Researcher: A tryptophan sits on a strand of our target, ADP-ribosylation factor, just past a loop bearing two arginines.

The target sequence is: MGLTISSLFNRLFGKRQVRILMVGLDAAGKTTILYKLKLGEIVTTIPTIGFNVETVEYKNISFTVWDVGGQDKIRPLWRHYFQNTQGLIFVVDSNDKERIEESREELHKMLNEDELRDATLLVFANKQDLPNAMTAAELTDKLGLHNLRSRQWYIQATCATQGHGLYEGLDWLSNQLSKT

The starting nanobody is: QVQLQESGGGLVQAGGSLRLSCAASGRNFSENAFGWFRQAPGKEREFVATIYSSGGSTYYTDSVKGRFTISRDNAKNTVYLQMNSLKPDDTAVYYCAAGAIYRGPSDEESTYDYWGQGTQVTVSS

Here is the predicted structure of the unmutated complex.
């Protein structure tokens, strides 16, 4: 029995609603991570064809999850979910060298959204168990994280299927969010 | 644990050049990002430049871009700040700082865990 991720969010209890978005390209492991959080029932909503949203609510905290990189006409619908967002989790497949530039582009598009300007950024460098995965250090460079100013960010190596790294990343995120 | 010692400060005429060195001791020099900060008399300490370990990515505050160059020599465990075209406004105590490469932003003091004692740079008109 490892440490309980839900207990990290005790830091955030109170009347303030905390919204966290978790996004990334398809197949990055977002749904696996969401299940591993063990925060409650995952509810799937399909606002329109090609836009699937998974949500988990745990007390005053909500996680909302979708794939980036979809059709351009779907992107305006994302803005509804940007409102009052305090945390942004970006999940990347550390072994997918072919799509890392696409991940960088999608990440920075989101960070440039006015509604997300104050959101704290956590990057999960997922699938680190794979033998040829890019390291978190390489991904810091390839995702352009070192260029971010006025934004708190952290990159955490994870293996979602084994649950490795999730507690450490969320420990940092919840601590940052407790300071706001 | 990282210990940092700056050197290379001194008095220089405006328009001149100076190279600061930061000798690092301790574990895993290659796994740290390094930054330079400076504090002019009566002012708060401000960010100057940073260099990351992998890929050598660098970032500079706007007032020094094109004049200052940060670099690192992993074989010598040393970080450098080459300062060209110096101005009187560059007069300050310069501090070397080290921190983990997995968090940001690089221009905030709180990102850096280890600090040197500083070296004085004075630019005369």
């Amino acid at each position: 029995m490892g440490l309980t991720i839900s207990s990290l969010f005790n830091r955030l209890f109170g009347k303030r609603q905390v919204r966290i978005l978790m996004v990334g390209l398809d197949a990055a492991g977002k749904t696996t991570i969401l299940y591993k959080l063990k925060l409650g029932e995952i509810v799937t909503t399909i606002p329109t064809i090609g836009f699937n949203v998974e949500t988990v609510e745990y007390k005053n905290i909500s996680f909302t999850v979708w794939d980036v990189g979809g059709q351009d006409k779907i992107r305006p619908l994302w803005r509804h979910y940007f409102q009052n967002t305090q945390g942004l989790i970006f999940v990347v497949d550390s072994n997918d060298k072919e799509r890392i530039e696409e991940s960088r582009e999608e990440l920075h598009k989101m960070l440039n959204e006015d509604e997300l300007r104050d959101a704290t950024l956590l990057v999960f460098a997922n699938k680190q168990d794979l033998p040829n995965a890019m390291t978190a250090a390489e991904l810091t460079d390839k995702l352009g994280l070192h260029n971010l100013r006025s934004r708190q960010w952290y990159i955490q190596a994870t293996c979602a299927t084994q649950g490795h790294g999730l507690y450490e990343g969320l420990d940092w995120l919840s601590n940052q969010l407790s300071k706001t | 644990q990282v210990q940092l010692q700056e050197s290379g400060g001194g008095l220089v005429q405006a328009g001149g050049s100076l190279r600061l060195s930061c000798a690092a001791s301790g574990r895993n020099f290659s796994e740290n990002a390094f930054g330079w900060f400076r504090q002019a008399p009566g002012k708060e300490r401000e960010f100057v430049a940073t260099i990351y370990s992998s890929g050598g990515s660098t970032y500079y505050t706007d007032s020094v871009k094109g004049r200052f160059t940060i670099s690192r020599d992993n074989a010598k465990n040393t970080v450098y700040l080459q300062m060209n075209s110096l101005k009187p406004d560059d007069t300050a105590v310069y501090y070397c700082a080290a921190g983990a490469i997995y968090r940001g932003p690089s221009d905030e003091e709180s990102t850096y865990d280890y600090w040197g004692q500083g070296t004085q740079v004075t630019v005369s008109s």

Numbering runs sequentially along each chain, not by an antibody scheme. What does Y52W in the binder's CDR2 do?

Modeller: Every structure and effect on binding here is predicted, not measured. The starting design has no reliable placement on the target, so Y52 has no assignable contacts. This change is expected to reduce affinity. The mutant is also unplaced, leaving the reason unclear.

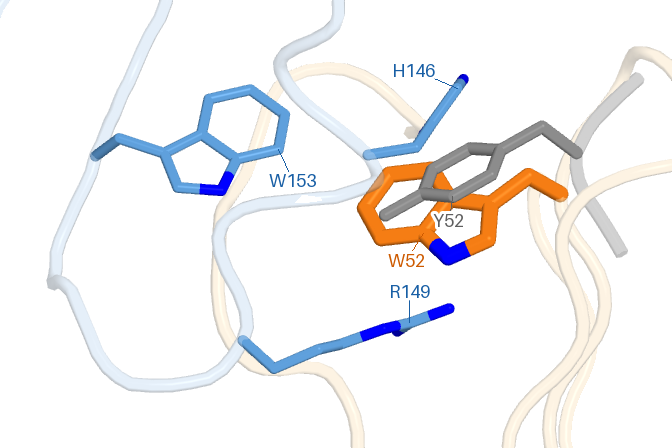
Y52W is shown with the old side chain gray, the new one orange, and target H146, R149 and W153 blue. Each close-up shows one of several predicted models, with close polar atoms joined by dashes; the description keeps to bonds found in a majority of the models.

Researcher: What about S54N+Y59G+G104L, spanning CDR2 and CDR3?

Modeller: It is expected to hurt relative to the start. Neither design docks convincingly, so contacts offer no explanation.

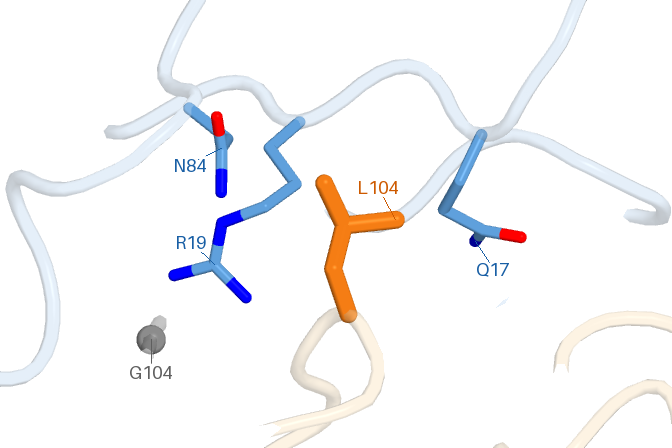
G104L is shown near target Q17, R19 and N84, with the old binder overlaid on the new pose.

Researcher: And G104L alone?

Modeller: Reduced affinity is expected again, still without a dependable pose. Leucine here is disfavored even on its own.

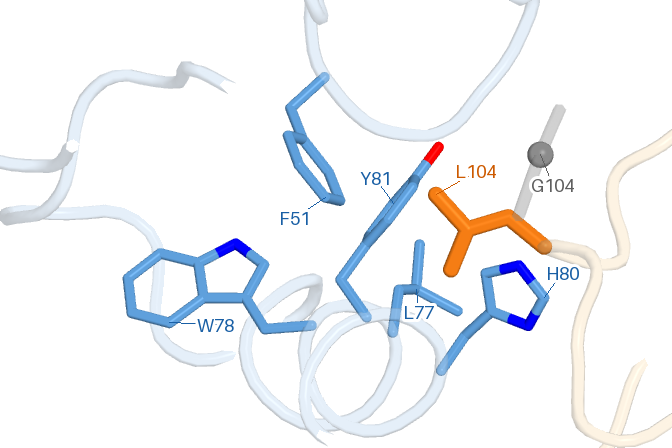
G104L is shown near target F51, W78 and Y81, with the old binder overlaid on the new pose.

Researcher: How does S57Q+Y59E in CDR2 fare?

Modeller: It is expected to leave affinity about the same. Placement stays uncertain, and the start remains the baseline, our best design so far.

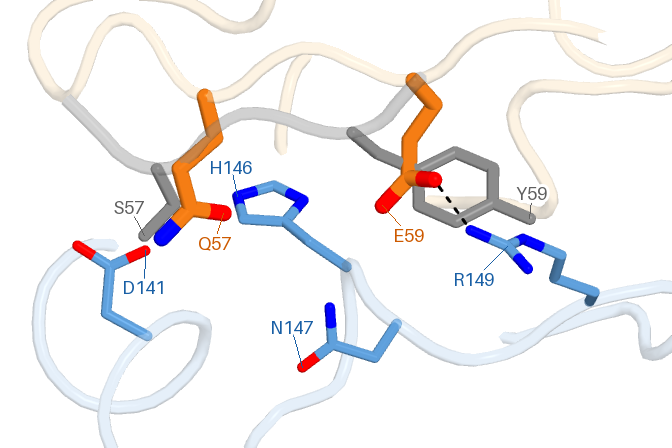
S57Q+Y59E appears beside target D141, H146, N147 and R149.

Researcher: And Y102F+P105Q in CDR3?

Modeller: That pair is expected to hurt, with no trustworthy contacts to say why.

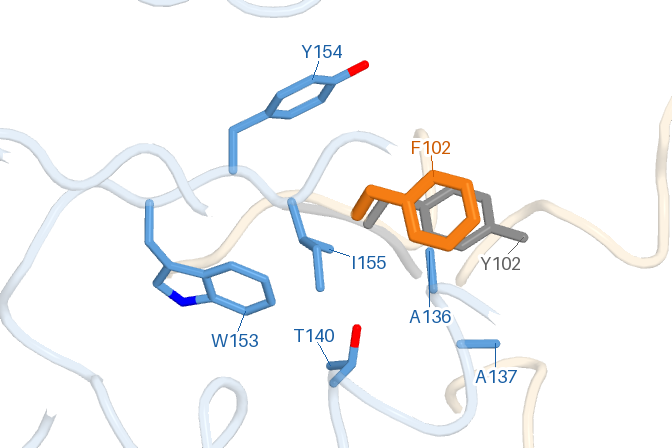
Y102F appears beside target A136, A137 and I155.

Researcher: What does Y59N+S106F do, with one change each in CDR2 and CDR3?

Modeller: Neither old residue has a known partner. The pair is expected to enhance affinity and becomes the baseline. The binder now has a defined pose: its N59 hydrogen-bonds to the backbone of target H146, and its F106 rests against target H146 and W153, the strand's tryptophan. Packing between rings may anchor CDR3, though neither change can be credited separately.

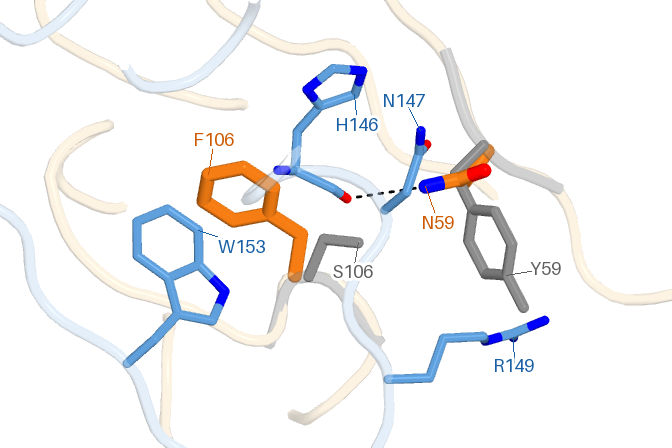
Y59N+S106F appears with target H146, R149 and W153.

Researcher: From that baseline, what about Y102G+R103S?

Modeller: In CDR3, Y102 lies against target A136 and I155 and shares a backbone hydrogen bond with I155, while R103 leans on target Y154. The mutant is expected to reduce affinity sharply, and its placement becomes uncertain. Trimming both side chains probably removes packing that holds the loop along the strand.

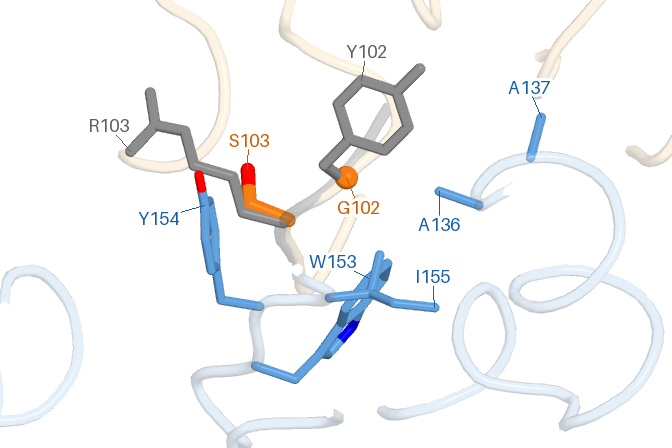
Y102G+R103S appears with target A136, Y154 and I155.

Researcher: And E108W, further along CDR3?

Modeller: E108 hydrogen-bonds to target Q152. Tryptophan is expected to hurt badly, and no reliable pose remains. A bulky ring likely suits this polar spot poorly, and it cannot accept hydrogen bonds as glutamate does.

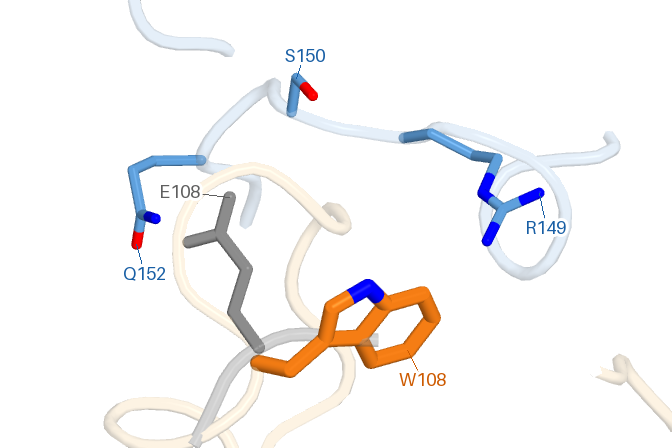
E108W is overlaid on the earlier pose near target R149, S150 and Q152.

Researcher: What does Y52W do on this baseline?

Modeller: Y52 now touches target T140 and H146 and hydrogen-bonds to the backbone of A137. Here the change is expected to enhance affinity greatly, and it is carried forward. W52 gives up that bond but covers target T140, D141 and H146. Binder S57 gains a hydrogen bond to target N147, while binder I101 loses its packing against A137. The broader ring probably pays off only once the binder is seated beside this helix, which would explain why it is disfavored in the starting design.

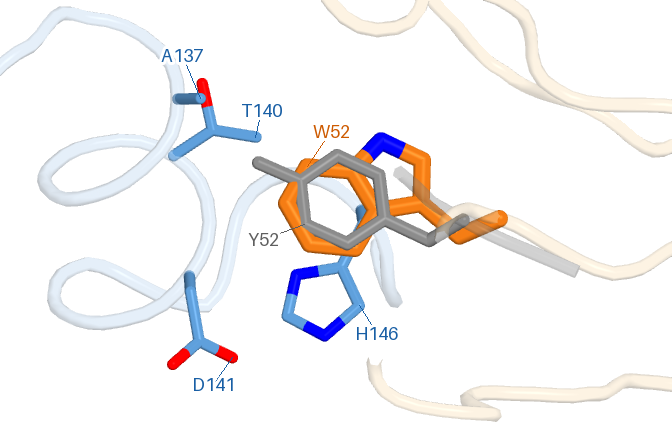
Y52W appears with target A137, T140, D141 and H146.

Researcher: How about Y102Q?

Modeller: Y102 contacts target A136, A137 and I155, alongside its backbone bond to I155. Glutamine is expected to reduce affinity greatly. It keeps both interactions with I155 but loses the helix residues. Binder I101 regains target A137, yet the contacts from W52 to target D141 and from S57 to target N147 disappear. The ring seems to bridge helix and strand in a way glutamine cannot.

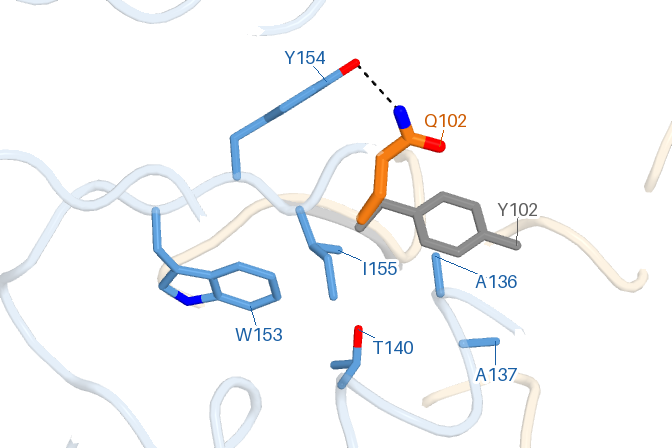
Y102Q appears with target A136, A137 and I155.

Researcher: And I101K+G104V?

Modeller: I101 only grazes target A137, T140 and W153, while G104 pairs backbone to backbone with W153. These changes are expected to hurt severely, leaving no credible placement. A branched valine may crowd the backbone pairing, although the lysine could also contribute.

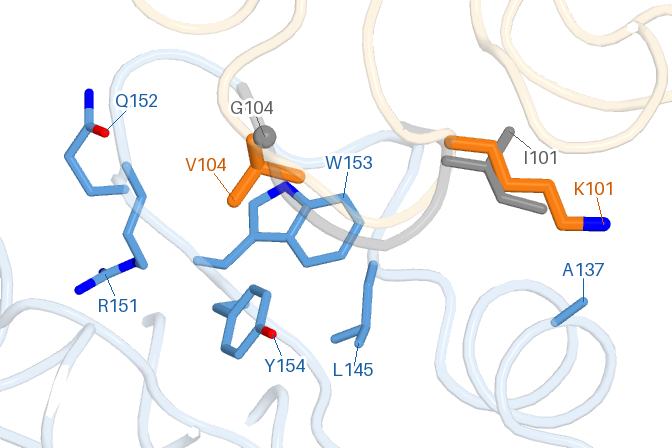
I101K+G104V is overlaid on the earlier pose near target A137, Q152 and W153.

Researcher: What about G104P+D107L+S110D, all in CDR3?

Modeller: Besides G104's backbone bond, D107 nestles against target R149 in a salt bridge, and S110 brushes target Q152. Affinity is expected to be much reduced, and the pose is unresolved. Proline lacks a backbone amide hydrogen and leucine cannot pair with a charge, so either could be responsible.

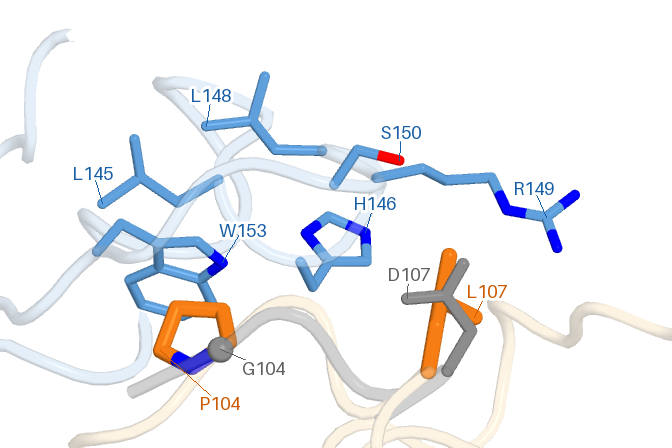
G104P+D107L is overlaid on the earlier pose near target H146, R149 and W153.

Researcher: And N59G+G104R+D107F?

Modeller: In this baseline N59 touches and hydrogen-bonds to target R149, also D107's partner, while G104 holds target W153. The mutant is expected to hurt greatly and has no settled pose. Removing both polar partners of R149 is a plausible cause, as is crowding at position 104.

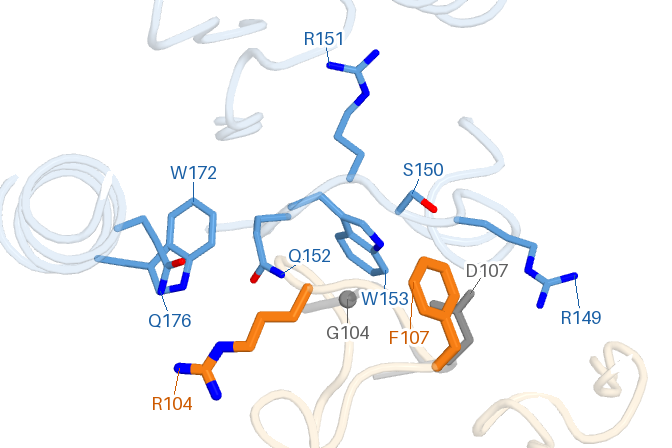
G104R+D107F is overlaid on the earlier pose near target R149, Q152 and W153.

Researcher: What happens with W52F+G104A+P105F?

Modeller: W52 covers target T140, D141 and H146, G104 bonds to W153, and P105 fits against the target loop from R149 to Q152. The trio is expected to reduce affinity steeply, with no dependable contacts left to read. A smaller ring at 52, an added methyl at 104 or the loss of proline's rigidity might each matter.

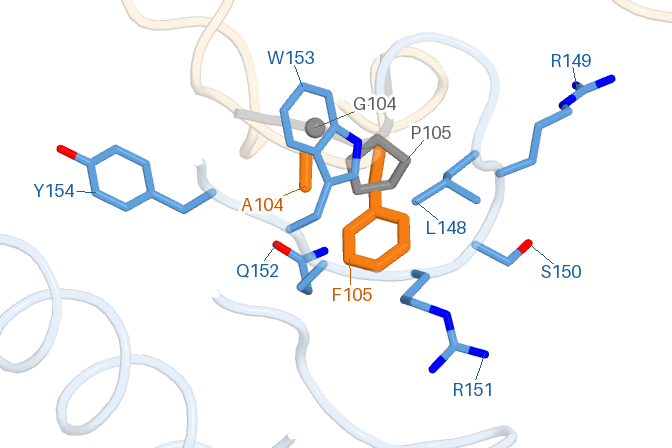
G104A+P105F is overlaid on the earlier pose near target R149, R151, Q152 and W153.

Researcher: And S57A+A100S+D113K?

Modeller: S57 hydrogen-bonds to target N147, while A100 and D113 in CDR3 make no consistent target contact. This mutant is expected to help and becomes the baseline. A57 merely skims target H146, and S100 and K113 still lack steady partners. The contacts do not explain the gain, but the bond to N147 appears dispensable.

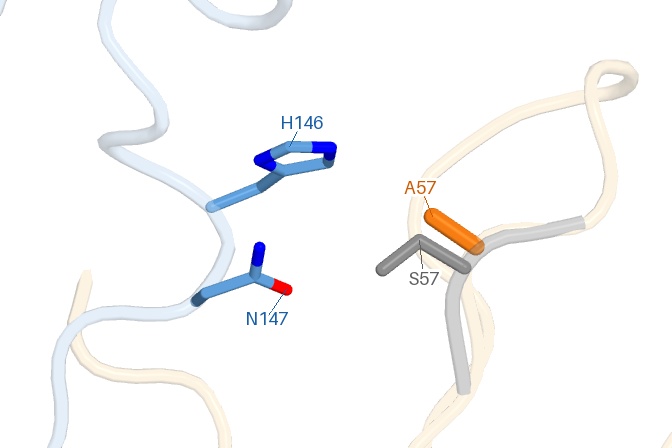
S57A appears beside target H146 and N147.

Researcher: What about G104L+F106I?

Modeller: G104 bonds to the backbone of target W153, and F106 sits against H146 and W153. The pair is expected to hurt heavily, and the binder loses its defined placement. Leucine may obstruct the close approach to the strand, while isoleucine lacks the flat face that suits those rings.

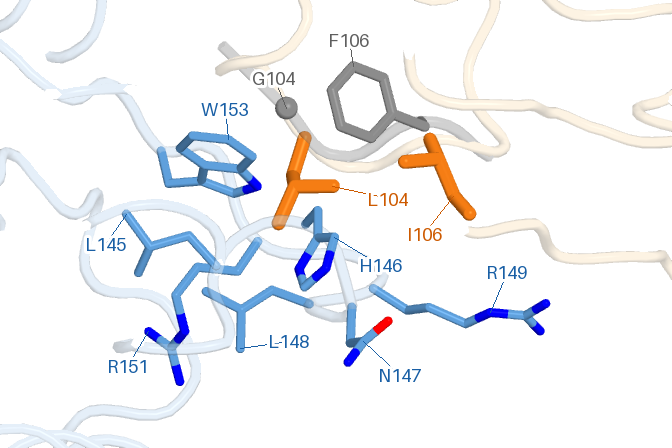
G104L+F106I is overlaid on the earlier pose near target H146, R149 and W153.

Researcher: Which design comes out best overall?

Modeller: The one carrying Y52W+S57A+Y59N+A100S+S106F+D113K, which together are expected to enhance affinity greatly over the start. Its interface is confidently predicted.

Its sequence is: QVQLQESGGGLVQAGGSLRLSCAASGRNFSENAFGWFRQAPGKEREFVATIWSSGGATNYTDSVKGRFTISRDNAKNTVYLQMNSLKPDDTAVYYCAAGSIYRGPFDEESTYKYWGQGTQVTVSS

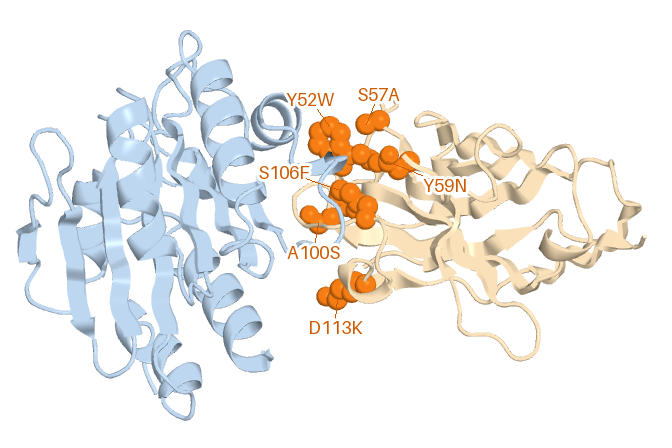
The whole complex shows the target in pale blue and the binder in pale orange, with side chains that differ from the start as orange spheres.

Researcher: So what does this target want from a binder?

Modeller: The predictions favor a CDR3 lying along the target strand, with backbone bonds from binder Y102 to I155 and from binder G104 to W153. They favor aromatic side chains around that pairing: W52 against target T140, D141 and H146, Y102 bridging helix and strand, and F106 against target H146 and W153. Binder R103 adds packing with target Y154, and P105 with the adjoining loop. Acidic side chains suit that loop's polar residues, with D107 meeting target R149 and E108 meeting target Q152.

The predictions argue against removing the ring at 102 or putting tryptophan at 108. Every mutant replacing G104 is also expected to hurt, though only leucine is examined alone, and only in the starting design. The preferences at 103, 105, 106 and 107 rest on combined changes and are less certain.